Side-chain changes in a nanobody directed at a 5-carboxymethyl-2-hydroxymuconate isomerase

The target was 5-carboxymethyl-2-hydroxymuconate isomerase from Paenibacillaceae.

Target sequence: MEHWISKTRKIIGVGPNFKAFRAEKGITHSEDPFLFLKSPESLTTDEHIHLPLSLSEIICEVEMAVIIGKDAKHITEKDVPSIVAGYALVNDMTASAHFDTGRFKMFDRLTPVGPLVQEIDPCDVTLEMRVNGVLVQRDHTSQMLFSAHWLVSHISDIMTLREGDIILTGTPANPQYGKDGDTIELISPQLGYTKHTIHWGP

Starting nanobody, numbered sequentially along the chain: QVQLVETGGGLVQPGGSLKLSCAASGSSLSGYDTGWYRQAPGKQRELVATMSTNGKIISEDSVKGRFTISRDNAKNTVYLQMNSLKPEDTAVYYCNAVSPIGYYLSYWGQGTQVTVSS

A model of the two together, with the target as the first chain:
Amino acid sequence: MEHWISKTRKIIGVGPNFKAFRAEKGITHSEDPFLFLKSPESLTTDEHIHLPLSLSEIICEVEMAVIIGKDAKHITEKDVPSIVAGYALVNDMTASAHFDTGRFKMFDRLTPVGPLVQEIDPCDVTLEMRVNGVLVQRDHTSQMLFSAHWLVSHISDIMTLREGDIILTGTPANPQYGKDGDTIELISPQLGYTKHTIHWGP
Amino acid sequence: QVQLVETGGGLVQPGGSLKLSCAASGSSLSGYDTGWYRQAPGKQRELVATMSTNGKIISEDSVKGRFTISRDNAKNTVYLQMNSLKPEDTAVYYCNAVSPIGYYLSYWGQGTQVTVSS
Repeated sequence: MEHWISKTRKIIGVGPNFKAFRAEKGITHSEDPFLFLKSPESLTTDEHIHLPLSLSEIICEVEMAVIIGKDAKHITEKDVPSIVAGYALVNDMTASAHFDTGRFKMFDRLTPVGPLVQEIDPCDVTLEMRVNGVLVQRDHTSQMLFSAHWLVSHISDIMTLREGDIILTGTPANPQYGKDGDTIELISPQLGYTKHTIHWGP
Repeated sequence: QVQLVETGGGLVQPGGSLKLSCAASGSSLSGYDTGWYRQAPGKQRELVATMSTNGKIISEDSVKGRFTISRDNAKNTVYLQMNSLKPEDTAVYYCNAVSPIGYYLSYWGQGTQVTVSS
């Protein structure tokens, strides 16, 4: 399973997709998901995430990732399960000091990812994030405006999906800054558990 | 970074009018969806009216015909003209700016109190 990371050619993320997070931001004028790319170099399975001080700040965002297992383009929603290798917990970190230059998702190590999990219903997943043991994010994938299957189908109309590609499906309300020494726990009864610690500095 | 400052709130009698202003600094509002929300004591913040970058307006049904959102890009200001005010309109009114392009960067003002009472 770990070798699937070596096959990743692109990571496609989505702007606010959970209804509660959209409401938190005041989003009312949107008919399509906002999509962005992260580099495969952002992926990490390290438990200790070292970030350069030059980033200034990061925001932690728990998400469900969809891992593509088979090449596809123009795939319908009903056929999406046939091309999915599995799902994972992910922290879709944002370099929030870099919004105005467009670099906010571009940096190394900003996508800590958990183990691949198979044979779950992506429409029935609970996501939680805890920072230093305190629950800060919690929601259920039934509250996504665009479902995981819909997102995969929609993105496949835009670009060819390849084995190892990753689609991030959005974060719940209340994402949190990651401070030096913060322990970030990503938790889901369906997707398992992943933990990483943030280290700022050389 | 965008800073938003609301003015124009106050005490008004039922049937009266107020005009709220939201002045922005730090960036031009021309790239943002802008709008007004309100929150009464013990209630969730709710939409009042928003205007997209292209001028499309969404308004809550209870304020349609009474409240008008407008924007002056040269003054970097969004307005809410409130007519035929009712006690039910009593709330803190918040200005919001959301960038539909930049990963939905979202900014909120600190709010201005509107009180409708006899």

All structures and binding effects described here were predicted by computation rather than measured in a laboratory.

The first design combined Ser52Gly in CDR2 with Ile101Thr and Ser106Arg in CDR3, and ranked far worse than the starting nanobody, which remained the baseline. Ser52 had rested against target His29, Ile101 had grazed target Phe34, and Ser106 had lain against target Lys25, hydrogen-bonding to its backbone. The variant could not be placed reliably. A long, positive arginine may have fitted poorly beside that lysine, although the changes were not separated.

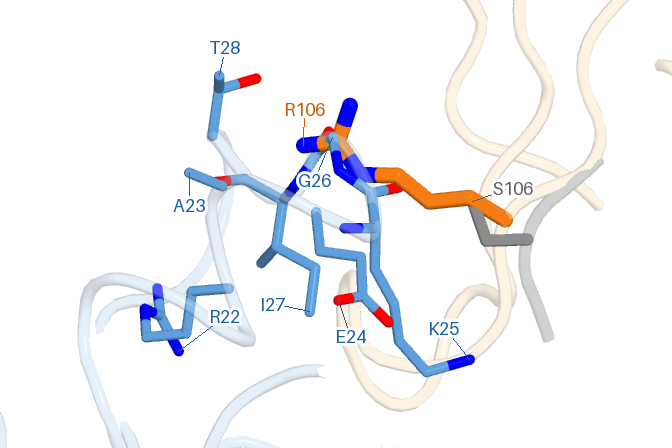
Ser106Arg overlaid on the baseline pose near target Glu24, Lys25 and Gly26, with the old side chain gray, the new one orange and target residues blue. Throughout, dashed lines are the polar contacts of just the one model drawn; the text goes by what most predictions agree on, which may be fewer bonds.

With Thr50Ser and Ile58Leu in CDR2 and Val98Gln in CDR3, the modelled interface deteriorated sharply. In the baseline, Thr50 hydrogen-bonded to target Thr28 and His29, Ile58 lay against the same residues, and Val98 touched target Gly26. Glutamine put a longer, polar group at a close nonpolar contact, but no dependable pose emerged to show which change mattered.

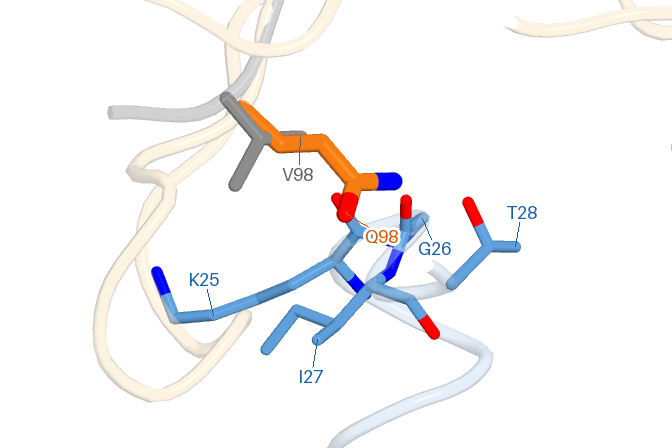
Val98Gln overlaid on the baseline pose beside target Gly26 and Ile27.

Tyr104His, Leu105Ile and Ser106Val, adjacent changes in CDR3, were strongly disfavored by the calculation. Binder Tyr104 had nestled against target Pro16, Ile27 and Phe34 and hydrogen-bonded to Ser30 and, through its backbone, to Lys25. Binder Leu105 had touched target Phe99. The new arrangement was uncertain, but histidine offered less hydrophobic surface and valine lacked the hydroxyl of Ser106, so either could have contributed.

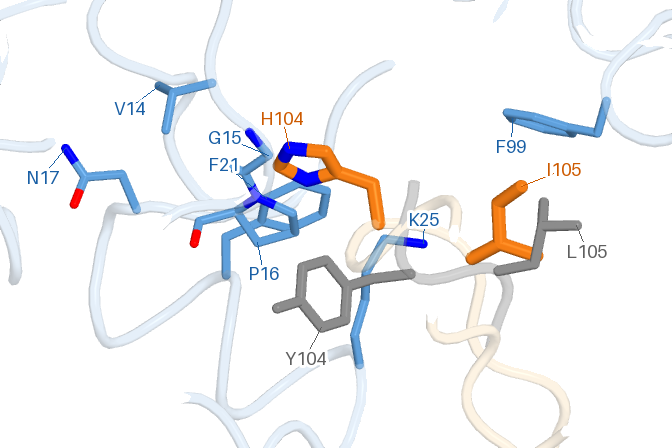
Tyr104His and Leu105Ile overlaid on the baseline pose near target Pro16, Lys25 and Phe99.

The pair Ile58Tyr and Tyr104His ranked far below the baseline. It placed a bulky ring where isoleucine had met target Thr28 and His29, and a smaller, more polar ring among the nonpolar target neighbors of binder position 104. Both were plausible liabilities, and the model settled on no clear binding mode.

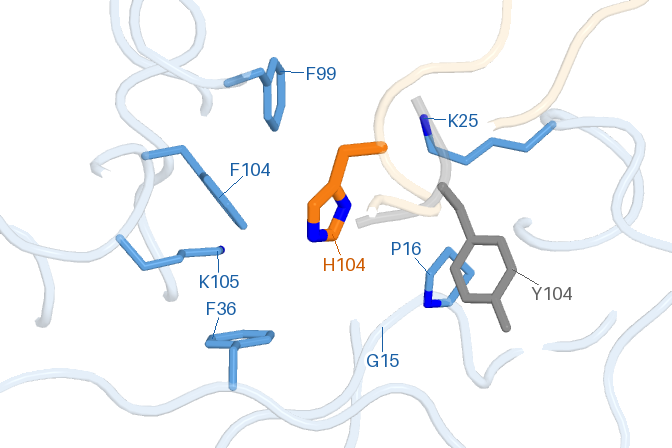
Tyr104His overlaid on the baseline pose near target Pro16, Lys25 and Phe99.

Tyr103Thr alone, in CDR3, made the modelled interaction weaker. The tyrosine had reached target Gly15, Phe34, Phe36, Phe99, Phe104 and Lys105 and hydrogen-bonded to Glu61. Threonine was probably too short to cover this largely aromatic patch, and in this background the complex was left without a well-defined geometry.

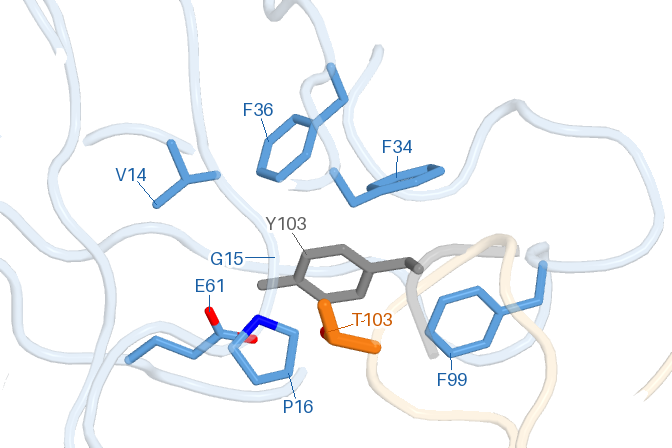
Tyr103Thr near target Phe34, Phe36, Glu61 and Phe99.

The next design carried Asp33Ser in CDR1 together with Ile58Leu and Tyr104Ser, and ranked much worse. Asp33 and Ile58 had both leaned on target His29. Replacing the ring at binder position 104 with serine may have left target Pro16, Ile27 and Phe34 uncovered, though the pose was too uncertain to confirm this or to clear the other changes.

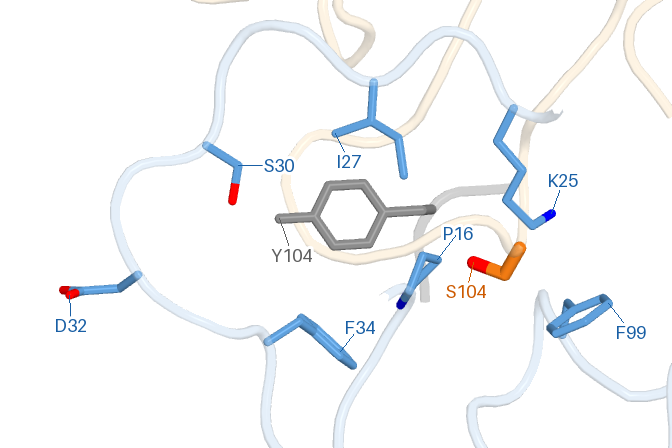
Tyr104Ser overlaid on the baseline pose near target Pro16, Ile27 and Phe34.

The calculation disfavored Ile58Lys, and the starting nanobody stayed the baseline. No trustworthy complex was obtained. The branched isoleucine had fitted against target Thr28 and His29, and a flexible, charged lysine presumably reproduced that compact surface poorly.

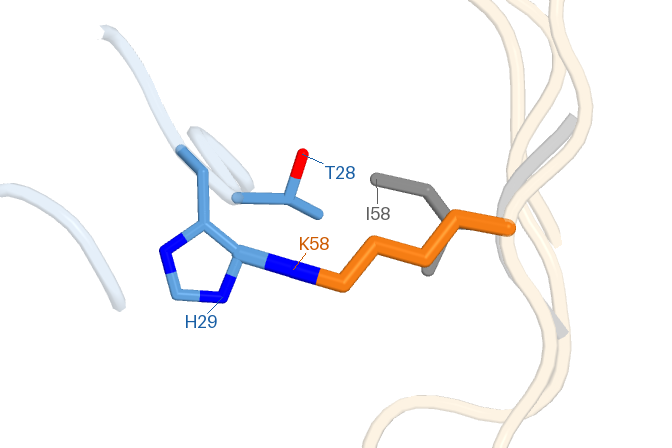
Ile58Lys beside target Thr28 and His29.

Tyr103Phe improved the modelled interface and became the baseline. Without the hydroxyl, the hydrogen bond to target Glu61 disappeared, and the ring lay against target Phe99, Phe104 and Lys105, no longer engaging Gly15, Phe34 or Phe36. Elsewhere, binder Thr50 gained packing against target Thr28, while binder Val98 lost touch with target Gly26. The lost contacts did not explain the gain, but the hydroxyl may have cost more to bury than its hydrogen bond repaid.

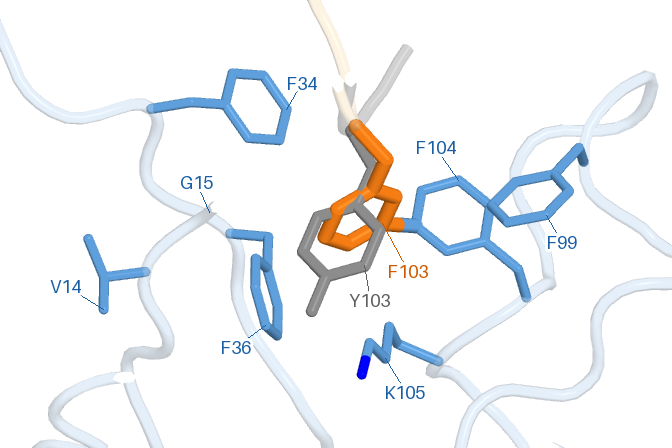
Tyr103Phe among target Phe34, Phe36, Phe99, Phe104 and Lys105.

Thr50Ser and Met51Thr in CDR2, together with Tyr104Phe, made the modelled interaction stronger, and all three were carried forward. Ser50 kept the hydrogen bonds to target Thr28 and His29, while its packing shifted from Thr28 to His29. Binder position 51 only brushed target His29 before and after. Binder Phe104 retained the contacts with target Pro16, Ile27 and Phe34 and the backbone hydrogen bond to Lys25, and now also lay against that lysine. Framework Trp108 made contact with target Gly26. Phenylalanine appeared to suit its nonpolar surroundings, but no single change could be credited.

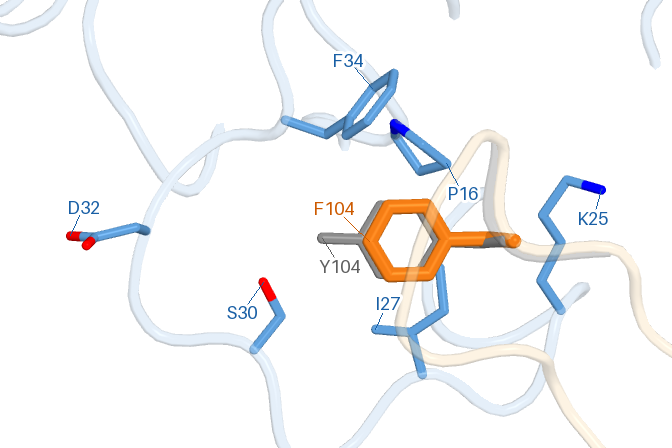
Tyr104Phe among target Pro16, Lys25, Ile27 and Phe34.

Asn96Gln, at the base of CDR3, ranked far worse than the new baseline. Asn96 had hydrogen-bonded to the backbone of target Lys25. Glutamine offered the same amide one methylene farther out, and no reliable pose was found, suggesting that reach mattered as much as chemistry here.

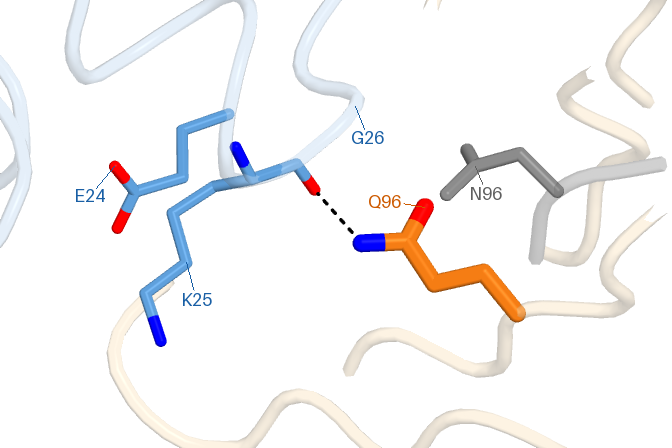
Asn96Gln near target Glu24, Lys25 and Gly26.

Ser50Arg, Ser52Lys and Phe103Tyr together caused the modelled interface to deteriorate greatly, leaving the nanobody's placement unresolved. Both serines had sat against target His29, where long, positive side chains may have been crowded. The design also returned a hydroxyl to a ring that, in this baseline, touched target Phe34, Phe36, Phe99 and Phe104. Tyrosine had already ranked below phenylalanine there, so it may have added to the loss.

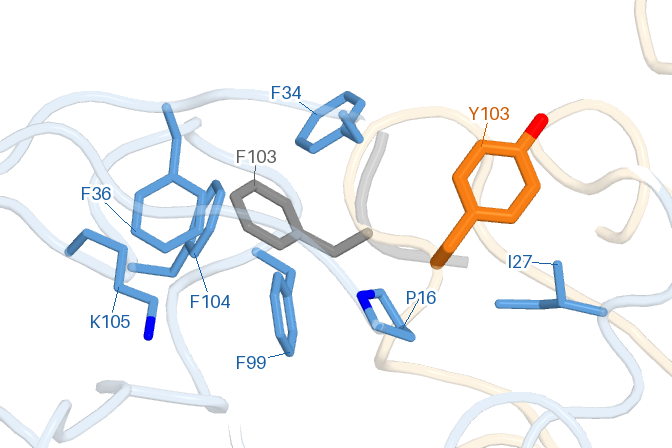
Phe103Tyr among target Phe34, Phe36, Phe99 and Phe104.

On its own, Ser106Gln was heavily disfavored by the calculation. Glutamine can form hydrogen bonds, yet the variant gave no convincing complex. Its amide probably extended too far to replace the short link from serine to the backbone of target Lys25.

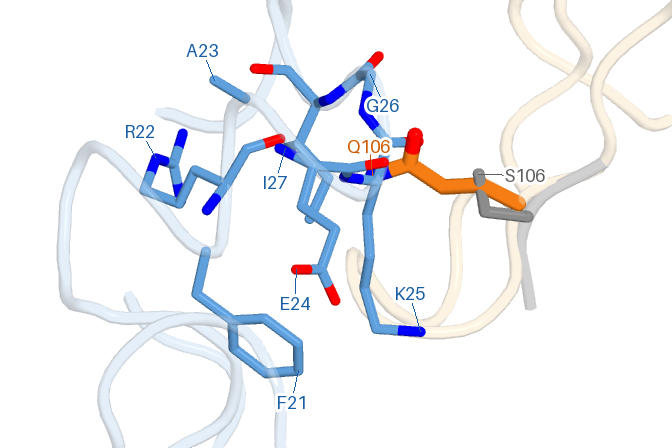
Ser106Gln overlaid on the baseline pose near target Glu24, Lys25 and Gly26.

A design with Asp33Thr, Thr51Tyr and Ile58Tyr ranked far worse. All three binder positions bordered target His29, with Asp33 and Ile58 against it and Thr51 at the fringe. The added aromatic bulk may have crowded this stretch of the target loop, but the pose was indeterminate and the individual effects were unknown.

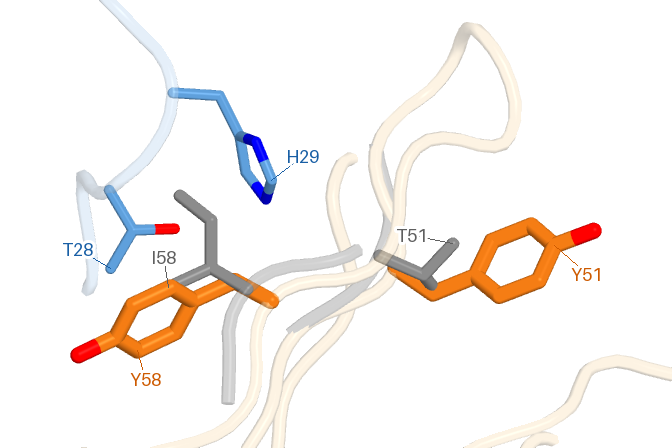
Ile58Tyr and Thr51Tyr overlaid on the baseline pose near target Thr28 and His29.

The modelled interaction became much weaker with Ser106Val alone, and no binding mode could be assigned with confidence. Valine, though small, was branched and had no side-chain group able to bond to the backbone of target Lys25. Together with the glutamine result, this suggested that the position needed both small size and a hydroxyl.

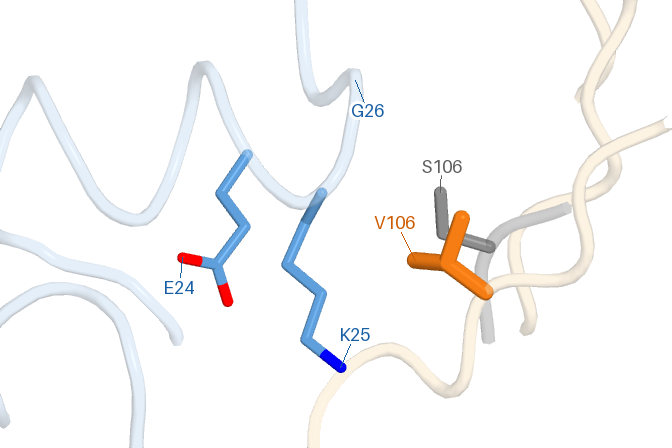
Ser106Val beside target Glu24, Lys25 and Gly26.

Leu105Ile left the ranking essentially unchanged and was not carried forward. Isoleucine touched target Phe99 as leucine had, so this hydrophobic contact seemed indifferent to where the side chain branched.

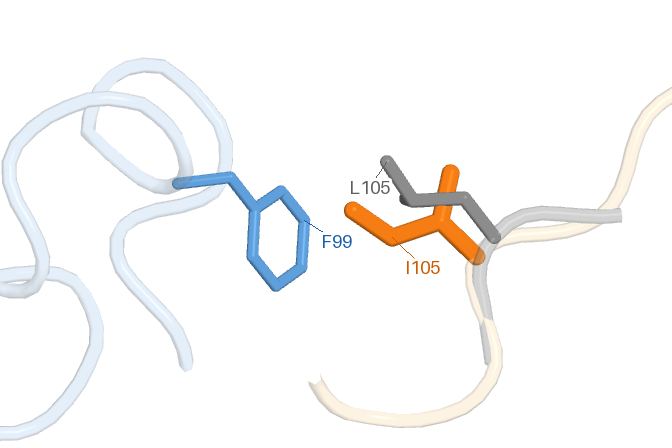
Leu105Ile beside target Phe99.

The combination of Thr51Asp, Phe103Leu and Ser106Ala was strongly disfavored by the calculation. It added a charge near target His29, removed the ring from the target's phenylalanine cluster and deleted the hydroxyl facing target Lys25. The missing hydroxyl was consistent with the other losses at binder position 106, but the three changes were confounded and the predicted placement was unreliable.

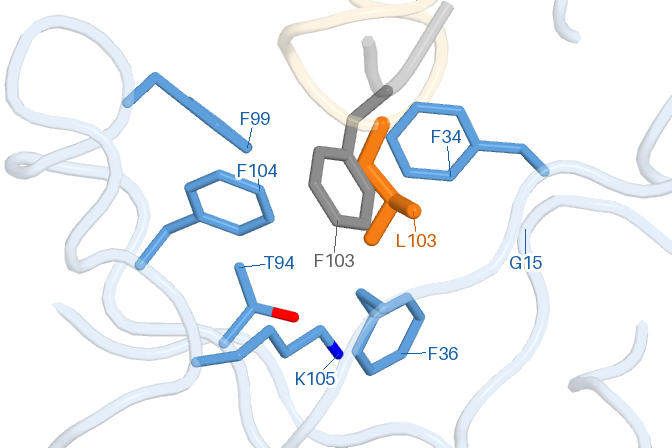
Phe103Leu near target Phe34, Phe36, Phe99 and Phe104.

Phe103His ranked worse than the baseline. The phenylalanine had contacted target Phe34, Phe36, Phe99 and Phe104, whereas histidine gave up those contacts and only skimmed target Lys25. The polar imidazole was apparently a poor partner for this hydrophobic cluster.

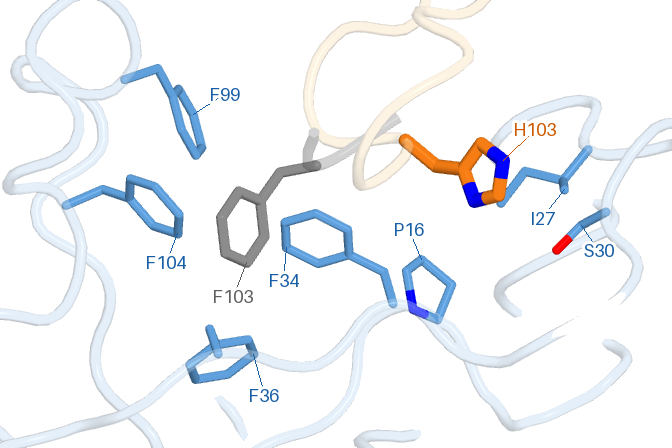
Phe103His near target Phe34, Phe36, Phe99 and Phe104.

With Ser99Arg and Phe103Thr, both in CDR3, the modelled interface improved, and the design became the baseline. Binder Ser99 had made no lasting contact, but Arg99 lay against target Phe99, possibly pairing its positive group with the ring. Thr103 kept only Phe104 among the target phenylalanines and added a hydrogen bond from its own backbone to target Lys25. Binder Ile101 now pressed against target Phe34 and Phe99, while binder Asp33 lost contact with target His29 and binder Leu105 with target Phe99. Threonine at 103 had been disfavored in the starting background, so Arg99 and Ile101 may have taken over part of the ring's role. Neither change was tested alone on this baseline.

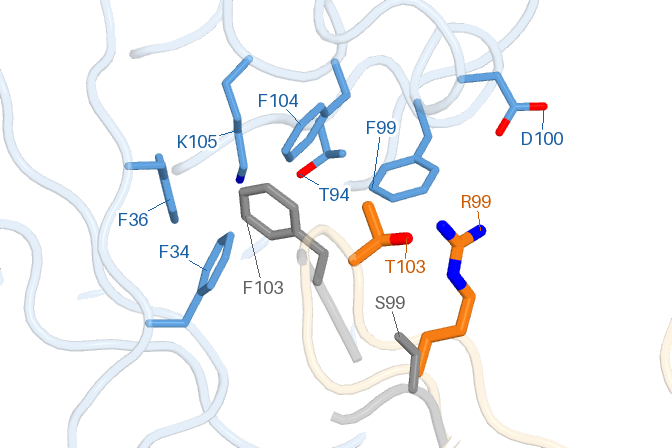
Phe103Thr and Ser99Arg near target Phe34, Phe99 and Phe104.

This design was the best overall. It carried Thr50Ser, Met51Thr, Ser99Arg, Tyr103Thr and Tyr104Phe and ranked far better than the starting nanobody, although its interface was predicted with only moderate confidence.

Final nanobody: QVQLVETGGGLVQPGGSLKLSCAASGSSLSGYDTGWYRQAPGKQRELVASTSTNGKIISEDSVKGRFTISRDNAKNTVYLQMNSLKPEDTAVYYCNAVRPIGTFLSYWGQGTQVTVSS

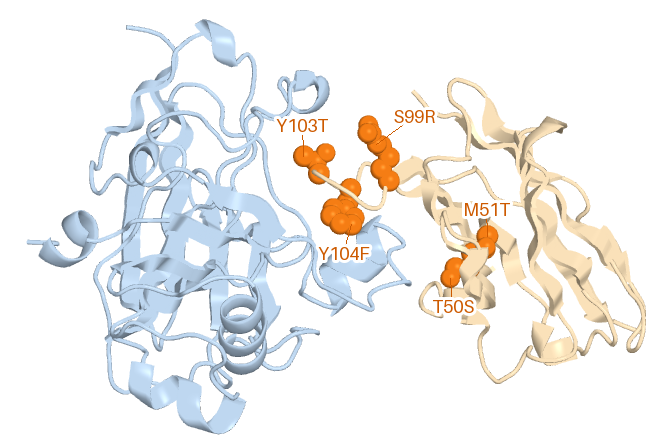
The whole final complex, with the target pale blue, the nanobody pale orange and side chains that differ from the start as orange spheres.

Overall, the predictions favored a binder that followed the target from Glu24 to Glu31 with closely fitted side chains. Binder Asn96 and Ser106 bonded to the backbone of target Lys25, and lengthening either, or replacing the serine with valine, was very costly. Framework Tyr37 and Trp108 bonded to the backbone of target Gly26 and Glu24, respectively, and binder Lys56 formed a salt bridge with target Glu31, but these were never varied. Around target Thr28 and His29, the favored designs had a small hydroxyl residue at binder position 50, serine at 52 and isoleucine at 58. Designs with bulky or positively charged replacements there ranked worse, though only Ile58Lys was tested alone.

On the target's hydrophobic surface, the predictions favored a large, mostly nonpolar ring at binder position 104 against target Pro16, Ile27 and Phe34. Phenylalanine featured in the best design, while histidine and serine appeared only in disfavored combinations. Target Phe34, Phe99 and Phe104 could be covered by phenylalanine at binder position 103, which ranked above tyrosine and histidine, or jointly by binder Arg99, Ile101 and Thr103. The predictions thus argued against removing the ring at 103 unless neighboring side chains could cover that surface.